# Reshaping a minibinder for a Planococcus XRE regulator

The target is a DNA-binding XRE family transcriptional regulator from Planococcus.

Target sequence: MFNKKLQSLRKSKKMTQDELANRLSINRGTYANYERGHRQPDFETLIKIADYFEVTTDYLLGRNEYAHGVSKEEPSVYLQLGLDRDEFESLTAYQQEALNWAANNDYLQFKNKSDDIMDMIERIEIAYEVDKVMKKRKKNNK

Starting binder: PRLSPEERERIVERLAREVERIARERGLSIDEVIEALLIVMVSNPELPSVEEIARRLREALASR

Co-folded model of the target and the binder:
């Protein structure tokens, strides 16, 4: 829930409600209602909160368990593959990079949801490597 | 059943050549052929040979 995540983030910085409201330029009573769950922030205020704490808006809204977004783009590809977030986070950084690259292709649909997901990730890595090779050659071509 | 680093590099180099050749043959951009490559790779239950990948790429792109 947004109100509990906001409260946890404030307490992790060891700030009072008054101090945080002042830092965010939010009315003290309005801020208190955010933490109590009596009021929801508008999008502008939500973005200010996310930026201050360096978390994604998806984290604040409970759509993403990543408190610290490595990328602001949602890595929806692991949901399509049937990975949970712990499984995705256990992948190497390169594997995560390749999956994020694949997720940026709006036309991609994963039709083969194999039980052996690591073999599919390897095939995605290979395609990603080919893309990188072709882009490097294009930059070097005069 | 993971490929060795050497096997992977060899496969990548061969695929890069096929991507370039197919793009030239069909008058398509490299990006268009790469998109088809990704789809071929995720649509198969196992890694096909480079020859089979190239064949499927040409089939997928033939109607363009």
């Amino acid at each position: 829930m947004f109100n509990k995540k906001l409260q946890s983030l404030r307490k992790s910085k060891k700030m009072t409600q008054d101090e945080l409201a002042n830092r965010l330029s939010i009315n003290r009573g309005t801020y208190a209602n955010y933490e109590r769950g009596h009021r929801q922030p508008d999008f502008e205020t939500l973005i200010k909160i996310a930026d201050y704490f360096e978390v994604t808006t998806d984290y604040l809204l409970g759509r993403n368990e990543y408190a610290h977004g490595v990328s602001k783009e949602e890595p929806s590809v692991y949901l399509q593959l049937g990975l949970d977030r712990d499984e995705f986070e256990s992948l190497t950084a390169y594997q995560q990079e390749a999956l994020n690259w694949a997720a940026n292709n709006d036309y991609l649909q994963f039709k083969n949801k194999s039980d052996d997901i690591m073999d599919m990730i390897e095939r995605i890595e290979i395609a990603y490597e080919v893309d990188k090779v072709m882009k490097k050659r294009k930059k070097n071509n005069k | 059943p993971r490929l060795s680093p050497e096997e992977r590099e060899r496969i990548v180099e061969r695929l890069a050549r096929e991507v370039e050749r197919i793009a030239r043959e069909r008058g398509l951009s490299i990006d268009e052929v790469i998109e088809a490559l990704l789809i071929v790779m995720v649509s198969n239950p196992e890694l096909p040979s480079v020859e089979e990948i190239a064949r499927r790429l040409r089939e997928a792109l033939a109607s363009r």

All structures and binding changes here are computed predictions, and none has been checked by measurement.

## 1. I34A and E35D

In the binder's second helix, Ile34 packs against the target's Trp101, Val130 and Asp131, while Glu35 grazes Tyr107. The predicted result is neutral, so the starting binder remains the working design. Ala34 only brushes Asp131, and Asp35 brushes Asn105. The contacts don't explain why losing that packing costs so little.

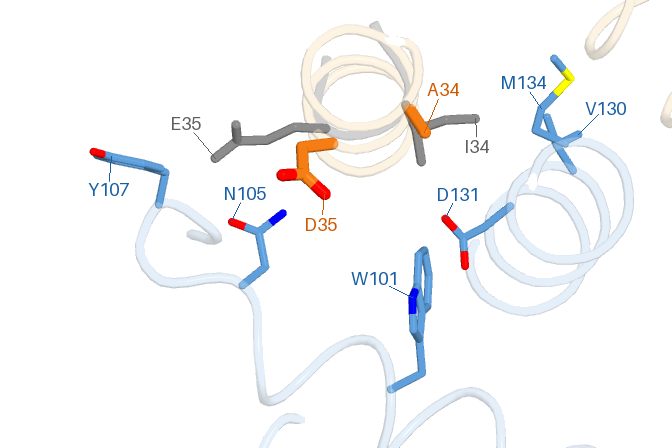
I34A and E35D near target Trp101, Asn105, Tyr107, Val130 and Asp131, with old side chains gray, new ones orange and target residues blue. Throughout, dashed lines are the polar contacts of just the one model drawn; the text goes by what most predictions agree on, which may be fewer bonds.

## 2. R2Q

Arg2, in the binder's opening loop, lightly touches target Gln95, Met118 and Glu122. Estimated affinity stays close to that of the working design, which is retained. Gln2 keeps only a faint contact with Glu122, suggesting that the positive charge contributes little.

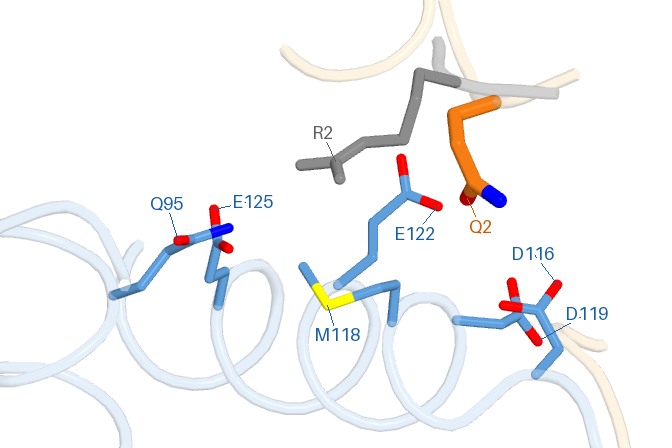
R2Q beside target Gln95, Met118 and Glu122.

## 3. R2L

The same loosely engaged arginine now becomes leucine. Modelled binding is essentially unchanged, and Arg2 stays. Leu2 packs against target Asp119 and Glu122 and makes a backbone hydrogen bond to the latter, so extra contact here need not pay off.

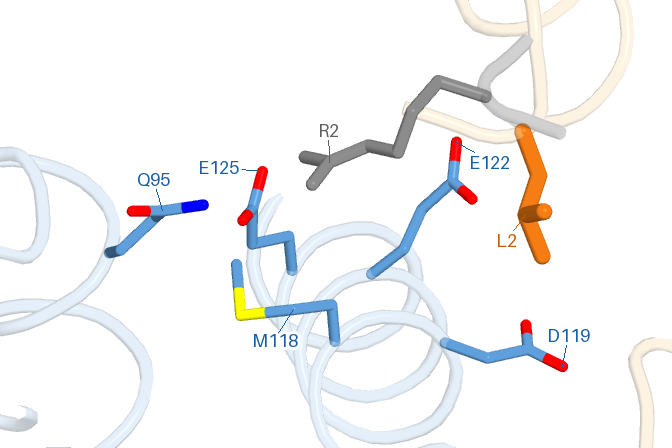
R2L beside target Met118, Asp119 and Glu122.

## 4. L3M

The binder's Leu3 rests on target Glu122 and holds it through a backbone hydrogen bond. Methionine seems not to matter for predicted binding and is not kept. Met3 merely skims Glu122 and Ile126, another hint that this loop carries little load.

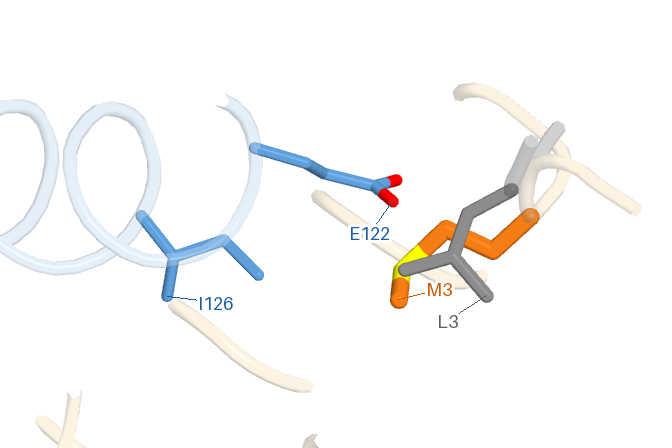
L3M with target Glu122 and Ile126.

## 5. L38S and S43N

Leu38, on the binder's second helix, nestles among target Trp101, Ala102, Leu108, Ile124 and Ala127. Ser43, in the following loop, grazes Asn112. The pair comes out about even in the prediction, and neither is adopted.

Ser38 trades the hydrophobic pocket for contact with Tyr107. Asn43 gains a backbone hydrogen bond to Asn112, and binder Ile39 meets target Phe110. These gains may offset the emptied pocket.

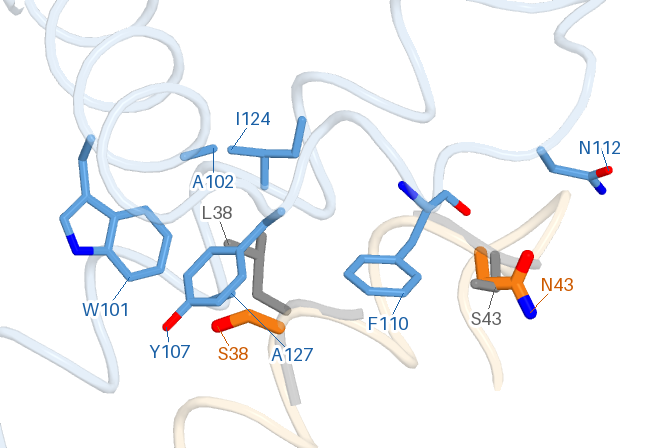
L38S and S43N with target Trp101, Tyr107, Phe110, Asn112 and Ile124.

## 6. A16Y and L38N

Ala16, on the binder's first helix, touches target Val133, and Leu38 fills the pocket beside Trp101. This variant's estimated affinity is lower than the working design's, so it is dropped.

Tyr16 spreads across Val133, Met134 and Arg137. Asn38 touches Trp101 and hydrogen-bonds to Tyr107 but leaves the rest of the pocket. A polar amide may suit that greasy site poorly, though serine was tolerated alongside S43N, and the tyrosine could be responsible.

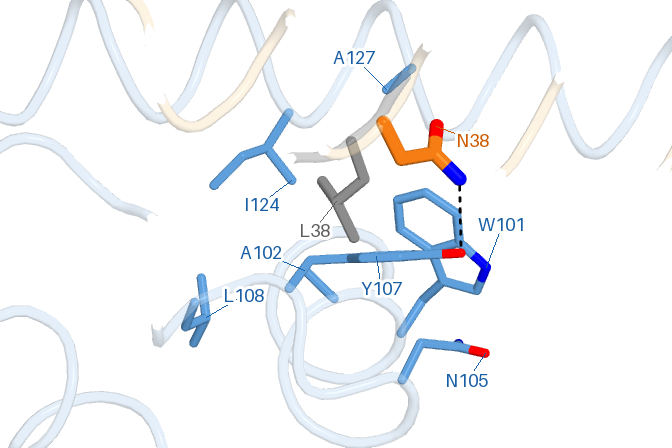
L38N with target Trp101, Tyr107, Leu108 and Ile124.

## 7. M41F and V42I

Near the end of the binder's second helix, Met41 lies against target Arg123 and Ile126, with a backbone hydrogen bond to Arg123. Val42 contacts Phe110 and Ile124. Predicted binding declines, and both substitutions are set aside.

Phe41 keeps those contacts and adds Ala127, while Ile42 ends up at Tyr107 and Lys111 instead. The added bulk may crowd this stretch, but either substitution could be the cause.

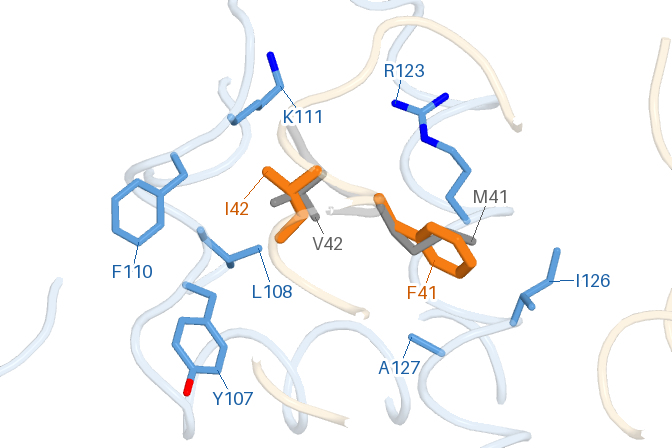
M41F and V42I with target Tyr107, Phe110, Lys111, Arg123 and Ile126.

## 8. P1S and E35S

The binder's Pro1 skims target Asp119 and Glu122, and Glu35 skims Tyr107. Together the serines seem to help binding in the model, and both enter the working design.

Ser1 remains barely involved, whereas Ser35 forms a backbone hydrogen bond with Asn105. A small, uncharged side chain may let the helix settle against this target loop, although E35S is never tested alone.

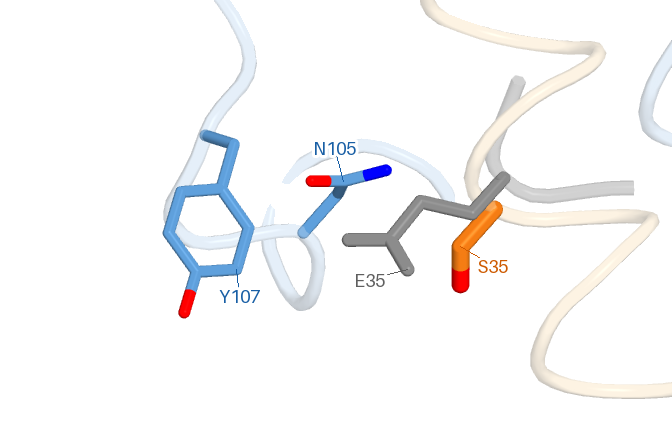
E35S beside target Asn105 and Tyr107.

## 9. L38W and L47W

The binder's Leu38 occupies its hydrophobic pocket, and Leu47, in the loop after the second helix, leans on target Arg123. The prediction is a large setback, and both leucines stay.

Trp38 touches Trp101, Ala102, Tyr107 and Leu108 but misses Ile124 and Ala127. Trp47 adds Ile126. The binder's backbone hydrogen bonds from Ser35 to target Asn105 and from Pro45 to target Arg123 disappear, suggesting that one or both rings wedge the surfaces apart.

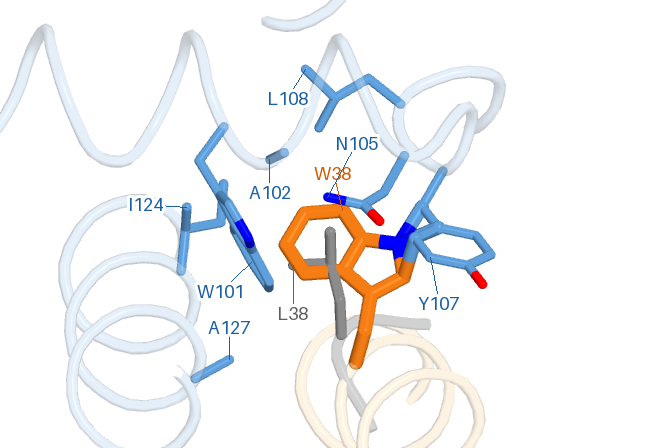
L38W with target Trp101, Ala102, Tyr107, Leu108 and Ile124.

## 10. L15D and E20Q

On the binder's first helix, Leu15 contacts target Val130 and Glu20 contacts Met134. Estimated affinity falls far below that of the working design, and the variant is discarded.

Gln20 still meets Met134, but Asp15 hardly reaches Ile126 and Val130, and the binder shifts position. The aspartate is the likelier culprit, since a charge is costly against a nonpolar surface.

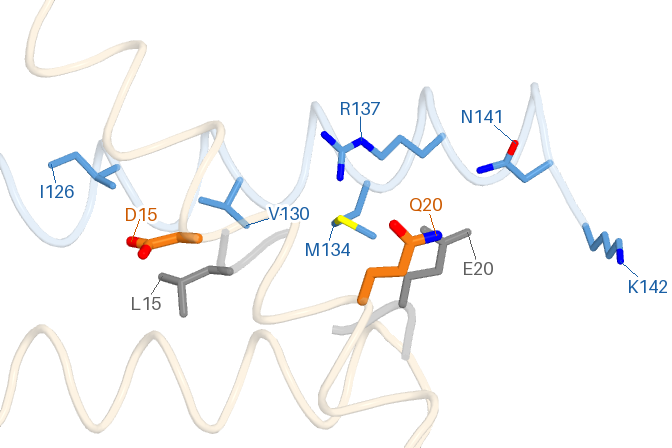
L15D and E20Q with target Ile126, Val130, Met134 and Arg137.

## 11. M41A

The binder's Met41, lying across target Arg123 and Ile126, is trimmed to alanine. Computed binding weakens, so the substitution is not kept. Ala41 preserves the packing and backbone hydrogen bond with Arg123 but loses Ile126. A methyl group is probably too short to cover this hydrophobic patch.

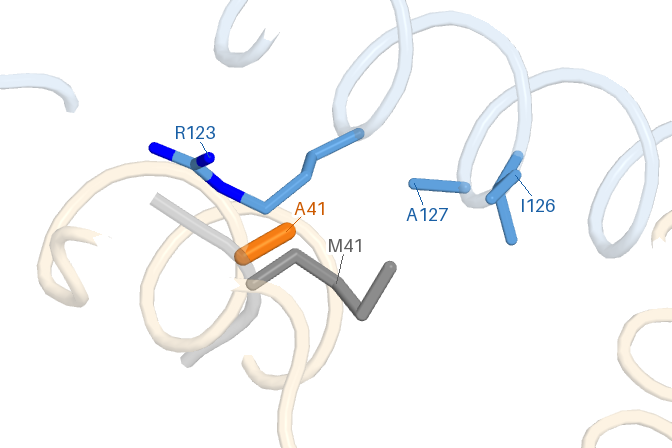
M41A with target Arg123, Ile126 and Ala127.

## 12. E46F

Glu46, in the loop after the binder's second helix, only brushes target Arg123. Phenylalanine appears to make little difference to predicted binding, and Glu46 stays. The ring is just as detached, so this position probably lies outside the useful interface.

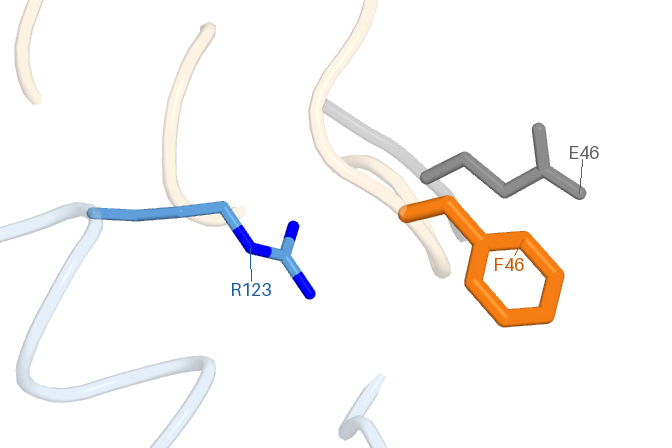
E46F near target Arg123.

## 13. M41L

Leucine takes the place of the binder's Met41, which contacts target Arg123 and Ile126. The prediction is an improvement, and M41L joins the working design.

Leu41 keeps the backbone hydrogen bond to Arg123 and packs against Ile126 and Ala127. Binder Asn44 also gains a backbone-to-backbone hydrogen bond with target Asn112. Phenylalanine reached Ala127 too, so the advantage probably lies in shape: leucine is longer than alanine, smaller than phenylalanine and less flexible than methionine.

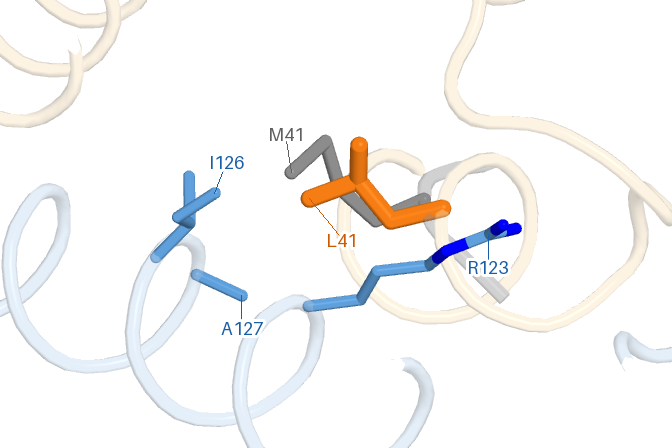
M41L with target Arg123, Ile126 and Ala127.

## 14. I30V

Ile30, early in the binder's second helix, sits against target Met134. Estimated affinity is close to the working design's, and Ile30 is retained. Valine still reaches Met134, so the extra carbon seems dispensable.

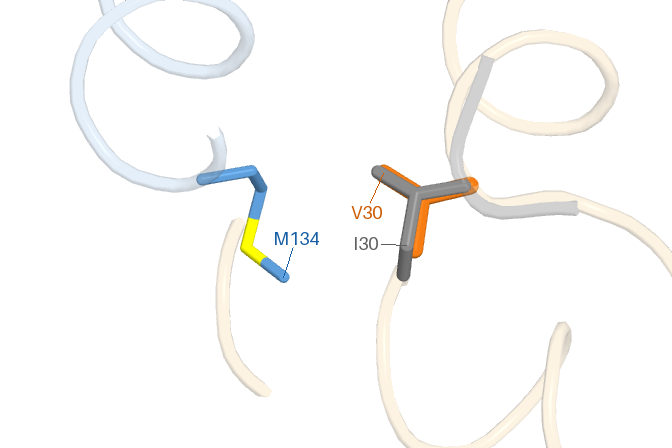
I30V beside target Met134.

## 15. I11V and L41M

Ile11, in the binder's first helix, has no consistent target contact, while Leu41 covers target Ile126 and Ala127. Modelled binding declines, leaving the working design as it is.

Val11 barely reaches Ile126, and Met41 again packs on Arg123 while giving up Ala127. This mirrors the gain from M41L, making the methionine the likely cause.

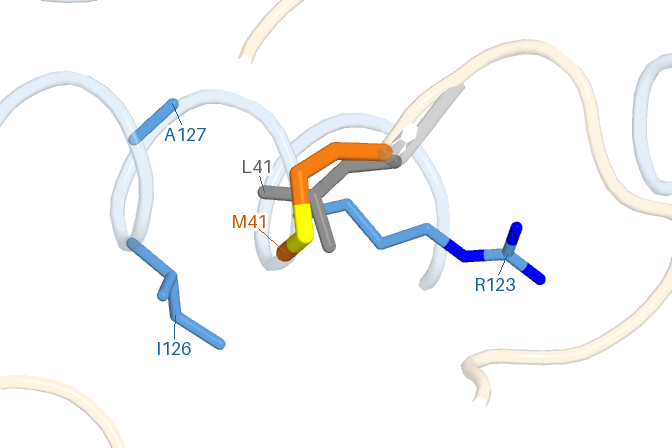
L41M with target Arg123, Ile126 and Ala127.

## 16. A16L and A60E

The binder's Ala16 touches target Val133, and Ala60, on the third helix, makes no lasting target contact. The pair seems to help predicted binding, and both are carried forward.

Leu16 spans Val130, Val133 and Met134, and binder Val19 now meets Met134 too. Glu60 stays off the target, though binder Arg64 picks up target Tyr107. Better coverage of a hydrophobic helix face by leucine is the plausible reason, but an indirect effect of Glu60 cannot be excluded.

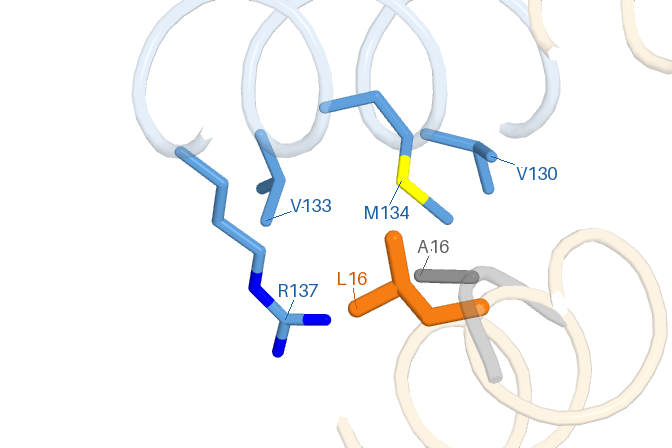
A16L with target Val130, Val133 and Met134.

## 17. L3H and V12F

The binder's Leu3 packs and hydrogen-bonds with target Glu122, and Val12, on the first helix, contacts Glu129. The predicted change is neutral, and neither is adopted.

Phe12 extends to Val130 and Val133, but His3 lets go of the target, and binder Arg8 loses its salt bridge to target Glu125. The gains and losses may cancel.

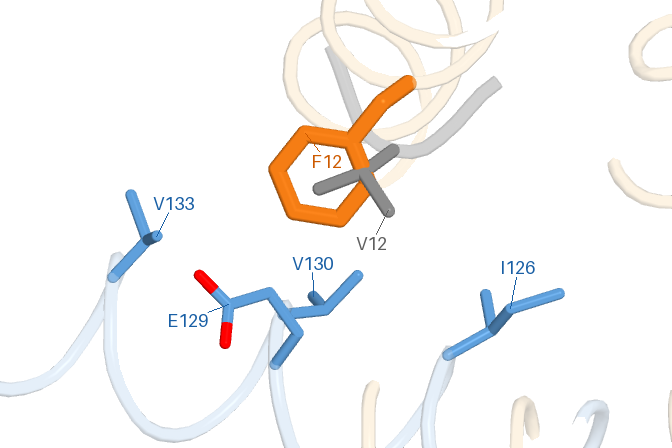
V12F with target Glu129, Val130 and Val133.

## What this target wants

The best design carries P1S, A16L, E35S, M41L and A60E, and is predicted to bind far better than the starting binder.

Final binder: SRLSPEERERIVERLLREVERIARERGLSIDEVISALLIVLVSNPELPSVEEIARRLREELASR

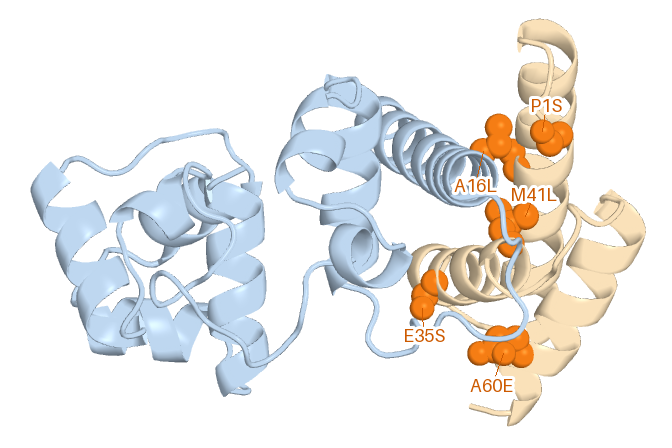
The final complex, with the target pale blue, the binder pale orange and the changed side chains as orange spheres.

The predictions favor medium-sized aliphatic side chains along the target helix running from Arg123 to Met134. The clearest case is leucine at binder position 41, against target Ile126 and Ala127. Leucine also appears to suit position 16, over target Val130, Val133 and Met134. Binder Ile34, Leu38 and Val42 extend the packing to target Trp101, Leu108, Phe110 and Ile124, although smaller residues at 34 and 38 are tolerated in some combinations.

Around this core, the models favor a small polar residue at binder position 35, facing target Asn105, and retain backbone hydrogen bonds from binder positions 41 and 43–45 to target Arg123 and Asn112. Positions 2, 3 and 46 look permissive, and position 30 accepts valine.

The predictions argue against shrinking position 41 to alanine. On the weaker evidence of paired substitutions, they also disfavor a negative charge at 15 and added bulk at 38, 41, 42 or 47.